# Side-chain replacements in a minibinder for a DUF5071 domain-containing protein

The target was a DUF5071 domain-containing protein from Alphaproteobacteria.

Target sequence: MTQEAVSRLCRIVPVLSDQLGPAQLDAAVRLLDALVHPLSSDDIRALMRLLPREGDLAHGLNWTILHAIEASPDWPLWDTLEDRESERVRIFLVRLANDGCHPPWERGEG

Starting binder sequence: PSAYEENRERFLREFARKAEEFLERRGLSLEGLPPDAQRDILEEMRPFVGFDGSLEALREMVREARAFRAAQ

Structure prediction before any mutation:
Amino acid sequence: MTQEAVSRLCRIVPVLSDQLGPAQLDAAVRLLDALVHPLSSDDIRALMRLLPREGDLAHGLNWTILHAIEASPDWPLWDTLEDRESERVRIFLVRLANDGCHPPWERGEG
Amino acid sequence: PSAYEENRERFLREFARKAEEFLERRGLSLEGLPPDAQRDILEEMRPFVGFDGSLEALREMVREARAFRAAQ
């Protein structure tokens, strides 16, 4: 189950982007500020679907969401980090590795 | 002020703090360095601050955030 703020954010747009209009951007920021922390696994999955796949920064909201996700005790969700072609996934994996956390598919390989 | 403007100021402040933490821990400065040396530092900074944009976008963001903080 996702929290109300996440559900409302998903209804604003299918994906966040630098192309958001001022009203959409303002609404998105208000909802992100209203998030109840820590995020649940369902909240994380919903927010990850909102992030653009290209190098689009969504006015810095990508950065805000990344850090909110990493603050959750449910993180990492390894099944969300399987697409090595995604630069965002690569960044998550490097940051996890720096904290000593390695994905199960790489465990035991030299 | 709008939620966007408040968020932008908070973002710039926190981003500047994180970028400066990276530089301070490593005893590095971007000032006066040739582009190749700056690029190497920014490549290493990128995962530390959690930035998934291009290196050019990171360089611009670092410049903007540092200018914002200097104006505080």

All structures and changes in binding were predicted, not measured.

1. For the variant with glutamate in place of the binder's Gly50, predicted affinity fell sharply relative to the parent, the best design so far (here the starting binder). This loop glycine had only grazed the target's Trp63, Leu66, Ile91 and Arg95. The variant could not be placed reliably, perhaps because the position left no room for a side chain.

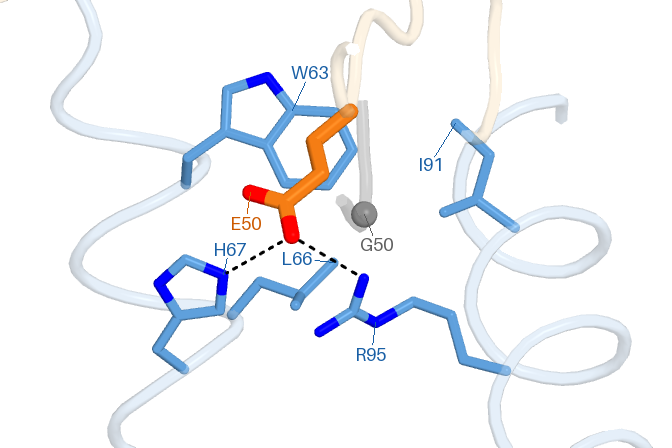
Glutamate in place of Gly50 near the target's Trp63, Leu66, Ile91 and Arg95, with the old residue gray, the new one orange and target residues blue. Each close-up shows one of several predicted models, with close polar atoms joined by dashes; the text counts only contacts that most of the models share.

2. Leucine in place of the binder's Gly50 greatly weakened predicted binding. The binding mode again became uncertain. Since a hydrophobic residue did no better than a charged one, the loop probably needed glycine's small size or backbone freedom.

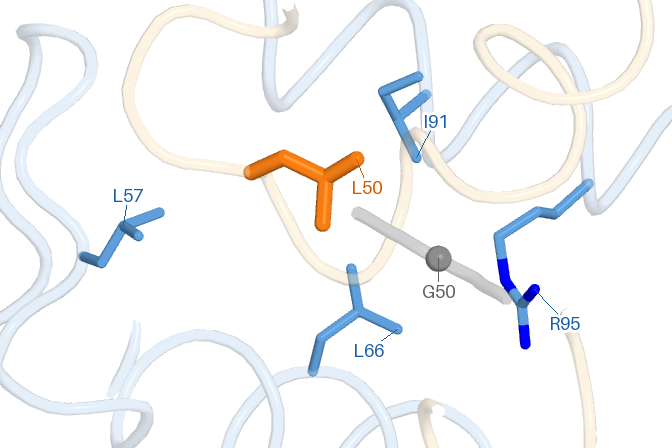
Leucine in place of Gly50, overlaid on the parent's pose, with the target's Leu57, Leu66, Ile91 and Arg95.

3. Judged against the parent, threonine in place of the binder's Phe51 conferred much poorer predicted binding. The loop phenylalanine had rested against the target's Leu57, and no dependable complex emerged without it. A short, polar side chain presumably could not cover that leucine.

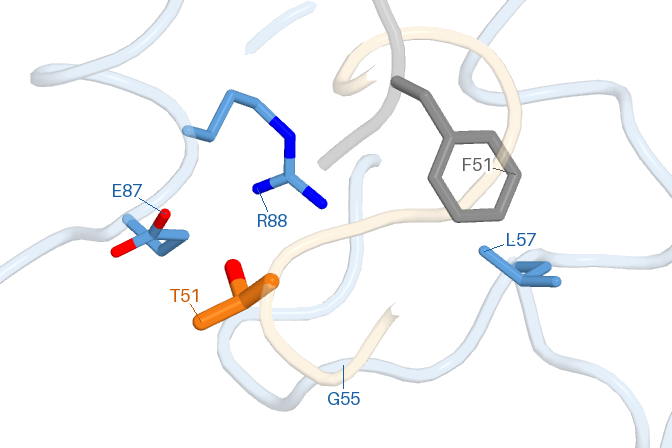
Threonine in place of Phe51, overlaid on the parent's pose, with the target's Gly55, Leu57, Glu87 and Arg88.

4. With glutamate in place of Pro47, in the binder's second helix, computed affinity dropped steeply. Proline had touched the target's Val94 and hydrogen-bonded through its backbone to Arg95. The variant had no well-defined pose, plausibly because a charge suited this hydrophobic contact poorly.

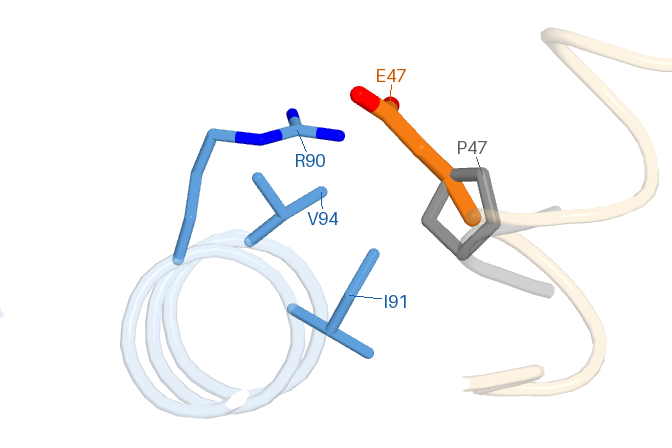
Glutamate in place of Pro47, overlaid on the parent's pose, with the target's Arg90, Ile91 and Val94.

5. Valine in place of the binder's Phe51 weakened predicted binding and left the pose uncertain. The loss was milder than with the similarly shaped threonine. Hydrophobicity thus seemed to help beside the target's Leu57, without making up for the missing ring.

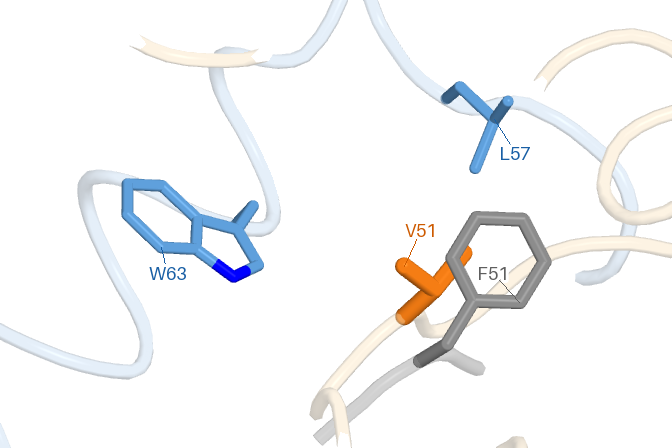
Valine in place of Phe51, with the target's Leu57 and Trp63.

6. Compared with the parent, aspartate in place of Asn7, in the binder's first helix, gave far weaker modelled binding. Asparagine had lain against the target's Val29, whereas the variant could not be positioned with confidence. The two residues are nearly the same shape, so the new charge was the likely difficulty.

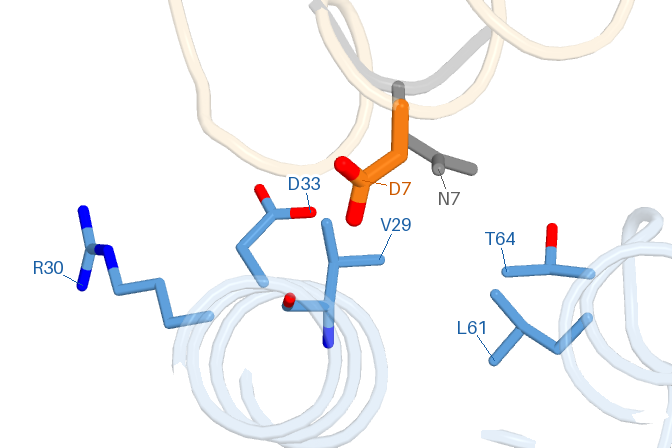
Aspartate in place of Asn7, overlaid on the parent's pose, with the target's Val29, Arg30, Asp33 and Leu61.

7. For the variant with aspartate in place of the binder's Tyr4, predicted affinity fell far below the parent's. This first-helix tyrosine had contacted the target's Leu25 and His59, with a backbone hydrogen bond to Asp26. No reliable pose remained. Aspartate probably sacrificed nonpolar surface while bringing like charge toward Asp26.

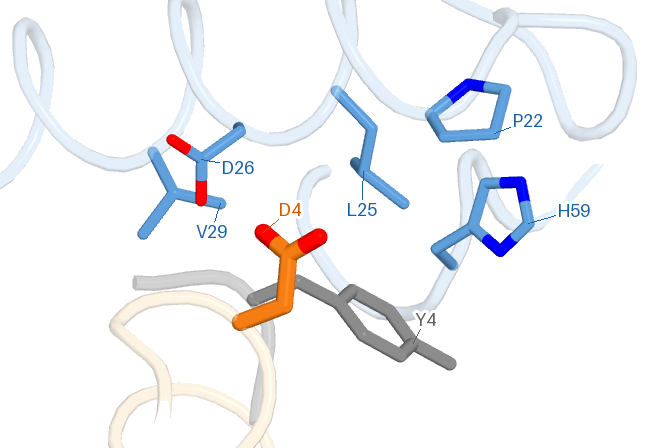
Aspartate in place of Tyr4, overlaid on the parent's pose, with the target's Leu25, Asp26 and His59.

8. Tyrosine in place of the binder's Phe51 strengthened predicted binding. The ring still lay against the target's Leu57, and elsewhere the binder's Arg8 gained a hydrogen bond to the backbone of target His59. Keeping an aromatic ring seemed to matter, although the local contacts did not explain the hydroxyl's benefit. This variant became the parent.

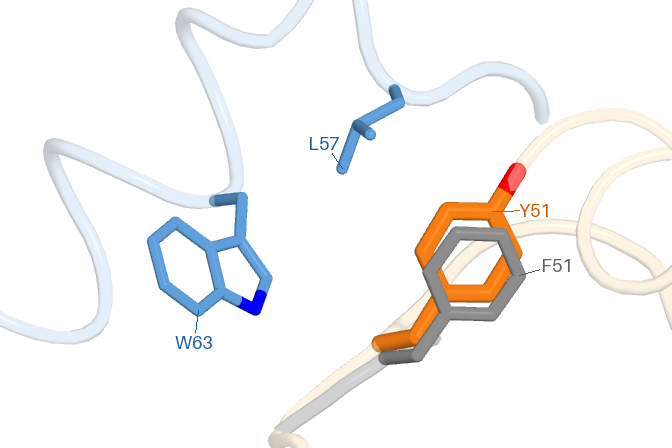
Tyrosine in place of Phe51, with the target's Leu57 and Trp63.

9. Judged against the new parent, glutamate in place of the binder's Arg46 conferred greatly diminished predicted binding. From the second helix, arginine had formed a salt bridge with the target's Glu87 and touched Ile91. Reversing the charge likely turned attraction into repulsion, and the complex could not be modelled reliably.

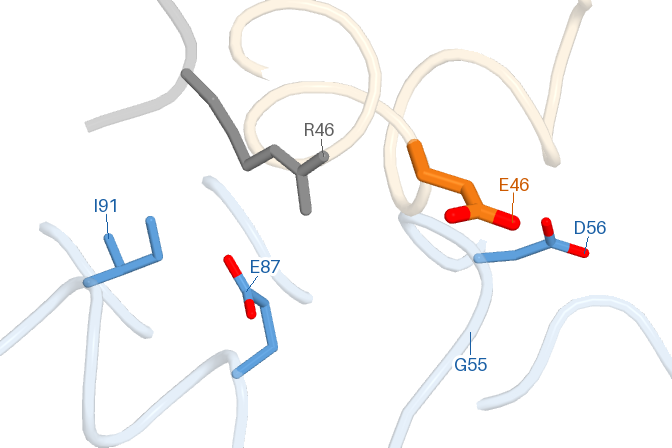
Glutamate in place of Arg46, overlaid on the parent's pose, with the target's Asp56, Glu87 and Ile91.

10. With alanine in place of Arg10, in the binder's first helix, predicted affinity declined sharply. Arginine had made a salt bridge with the target's Asp33, which a methyl group cannot do. Losing that pairing may explain why the variant had no convincing pose.

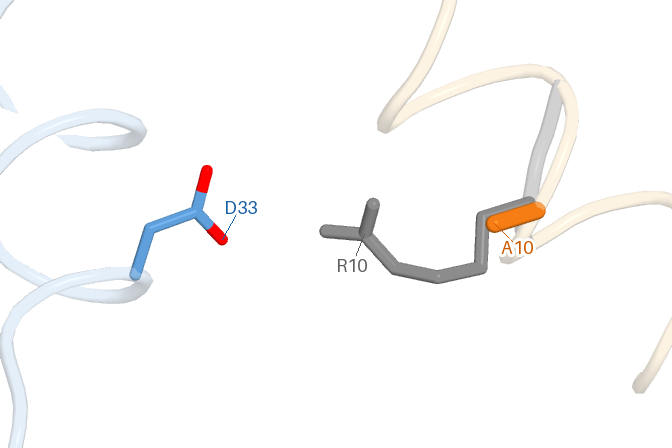
Alanine in place of Arg10, overlaid on the parent's pose, with the target's Asp33.

11. Valine in place of the binder's Pro47 greatly strengthened predicted binding. It kept the contact with the target's Val94 and the backbone hydrogen bond to Arg95, but lost proline's contact with Ile91. Farther away, the binder's Ala3 gained a backbone hydrogen bond to target Asp26 and its Tyr4 reached target Pro22, while the Arg8 hydrogen bond disappeared. Valine may have relieved proline's constraint on the helix while staying nonpolar, letting the binder settle differently. This variant, carrying Val47 and Tyr51, became the parent.

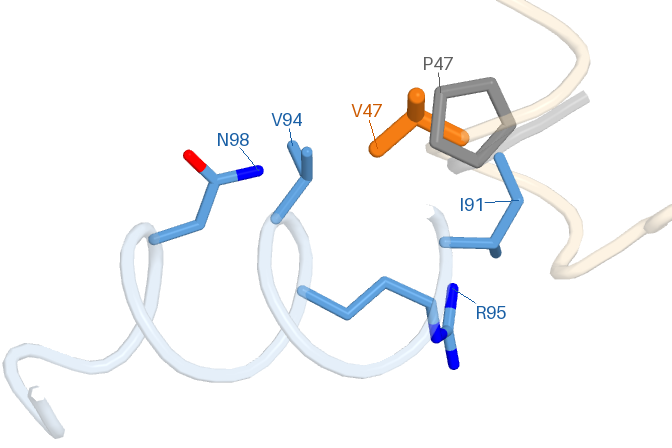
Valine in place of Pro47, with the target's Ile91, Val94, Arg95 and Asn98.

12. Against that parent, histidine in place of the binder's Asn7 conferred much weaker computed binding. Histidine kept the contact with the target's Val29, reached Leu61 and hydrogen-bonded to Thr64. However, the binder's Tyr4, Arg8 and Tyr51 lost their packing against target Pro22, His59 and Gly55, respectively. The larger ring may have shifted the binder, so that local gains came at a cost elsewhere.

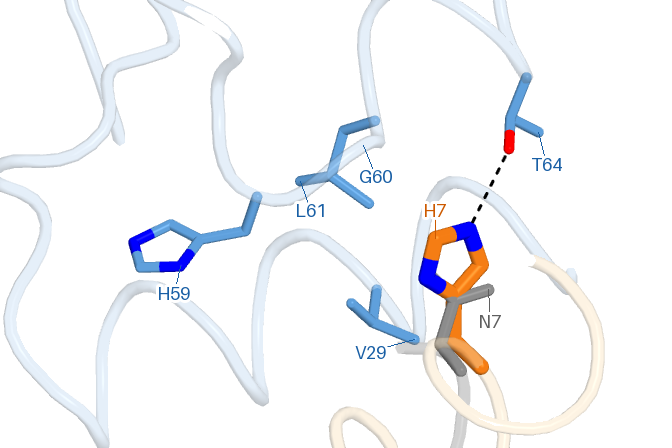
Histidine in place of Asn7, with the target's Val29, Leu61 and Thr64.

13. For the variant with isoleucine in place of Val49, in the binder's second helix, predicted affinity stayed about level. The backbone hydrogen bond to the target's Trp63 persisted, joined by another to His67 and by packing against Trp63. These additions brought no clear benefit, suggesting that the backbone did most of the work here. Valine was retained.

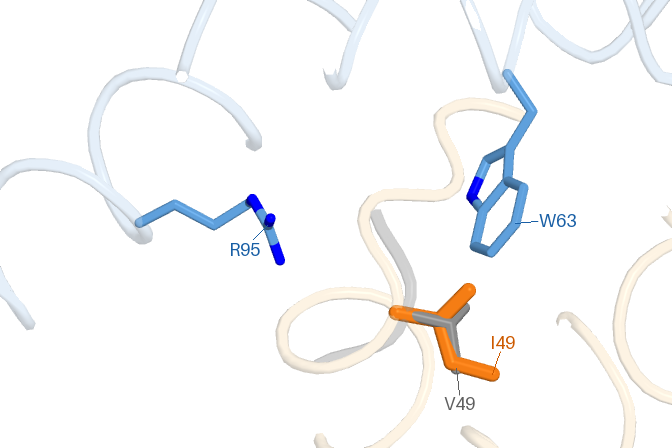
Isoleucine in place of Val49, with the target's Trp63 and Arg95.

14. Serine in place of the binder's Asp52 severely weakened predicted binding. This loop aspartate had formed a salt bridge with the target's Arg88, hydrogen-bonded to the Gly55 backbone and touched Glu54. Serine lay against Glu87 and Arg88 but made neither bond, which pointed to the carboxylate as an anchor for the loop.

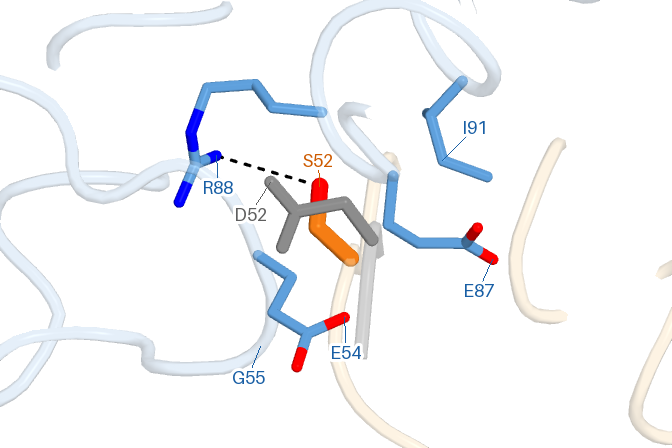
Serine in place of Asp52, with the target's Glu54, Gly55, Glu87 and Arg88.

15. Judged against the parent, leucine in place of the binder's Tyr4 conferred little change in predicted binding. Leucine kept the packing against the target's Leu25 and His59 but lost the contacts with Pro22 and Asp26, while the binder's Asn7 gained a hydrogen bond to the His59 backbone. Given the aspartate result, hydrophobic bulk seemed more important here than aromaticity. Tyrosine stayed in the parent.

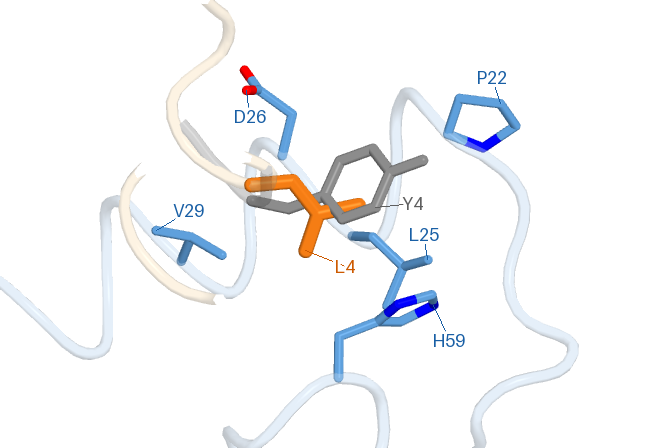
Leucine in place of Tyr4, with the target's Pro22, Leu25, Asp26 and His59.

16. With glutamate in place of Lys18, in the binder's first helix, expected affinity fell heavily. Lysine had lain against the target's Trp63, close to the like-charged Arg95. Charge reversal might have relieved that repulsion, yet no trustworthy pose emerged. Lysine's long chain and positive charge may have suited the tryptophan ring better.

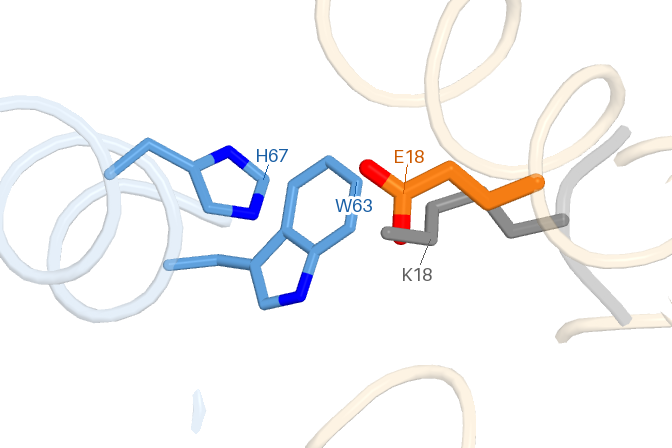
Glutamate in place of Lys18, overlaid or drawn with the target's Trp63 and His67.

17. Tyrosine in place of the binder's Asp52 greatly weakened modelled binding. The ring contacted the target's Asn62, Arg88 and Ile91, but the Arg88 salt bridge and Gly55 hydrogen bond were gone, and the binder's Phe11 lost touch with target Leu57. As with serine, packing apparently could not substitute for the carboxylate.

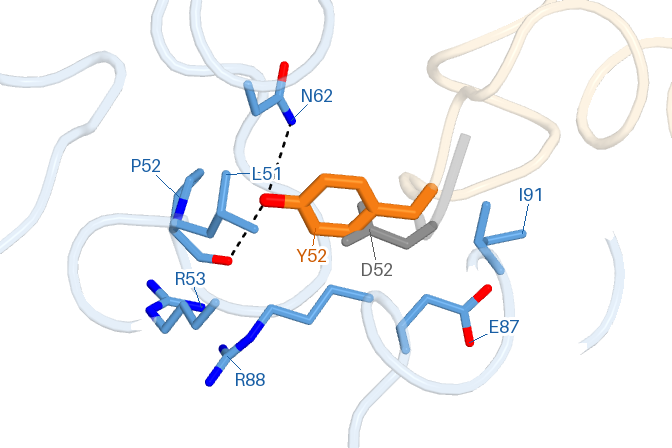
Tyrosine in place of Asp52, with the target's Asn62, Arg88 and Ile91.

18. Compared with the parent, aspartate in place of the binder's Arg46 conferred far poorer predicted binding. Arginine had paired with the target's Glu87 despite lying near Arg90. Like glutamate, aspartate left the pose unresolved, suggesting that attraction to Glu87 outweighed any repulsion from Arg90.

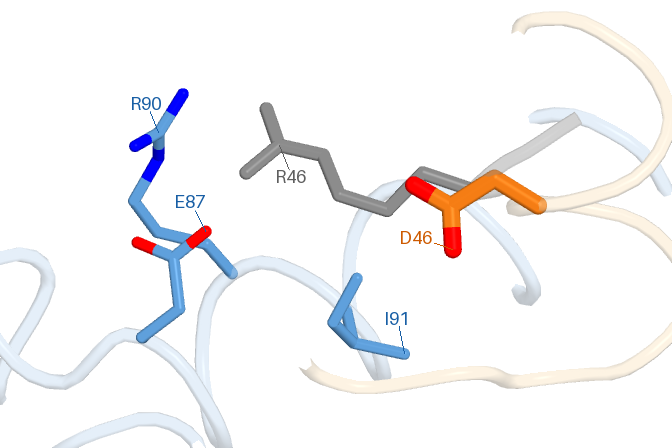
Aspartate in place of Arg46, with the target's Glu87, Arg90 and Ile91.

The best design overall was variant 11, with valine in place of Pro47 and tyrosine in place of Phe51. Its interface was modelled with confidence, and its predicted binding far exceeded that of the starting binder.

Final binder sequence: PSAYEENRERFLREFARKAEEFLERRGLSLEGLPPDAQRDILEEMRVFVGYDGSLEALREMVREARAFRAAQ

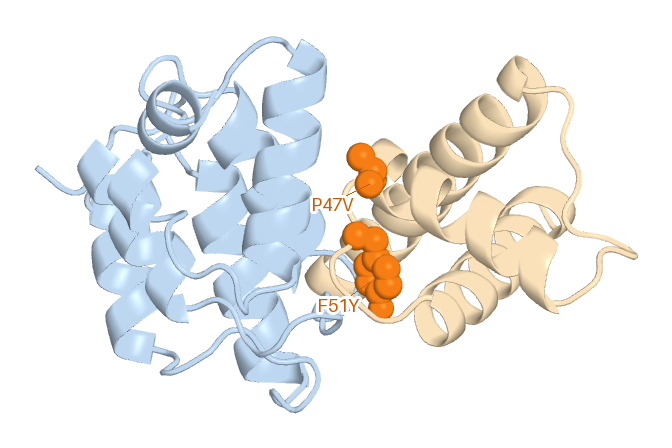
The whole final complex, with the target pale blue, the binder pale orange and the side chains of Val47 and Tyr51 as orange spheres.

Along the binder's first helix, the predictions favored a large, mostly nonpolar residue at position 4 against the target's Leu25 and His59, and asparagine over aspartate or histidine at 7, beside Val29. The binder's Phe11, Glu14, Phe15 and Lys18 gathered around target Trp63, though of these only Lys18 was varied. Arginine was preferred to alanine at 10, even though its salt bridge to target Asp33 was not seen in the final model.

In the second helix and following loop, the predictions favored arginine at 46 for the target's Glu87, valine at 47 against Val94, and valine or isoleucine at 49, with the backbone of this stretch bonding to Arg95 and Trp63. They also favored glycine at 50, an aromatic ring at 51 (preferably tyrosine) against target Leu57, and aspartate at 52 for target Arg88 and Gly55. They argued against acidic residues at binder positions 4, 7, 18, 46, 47 and 50, bulk at 50, short side chains at 51, and giving up a salt bridge for extra packing.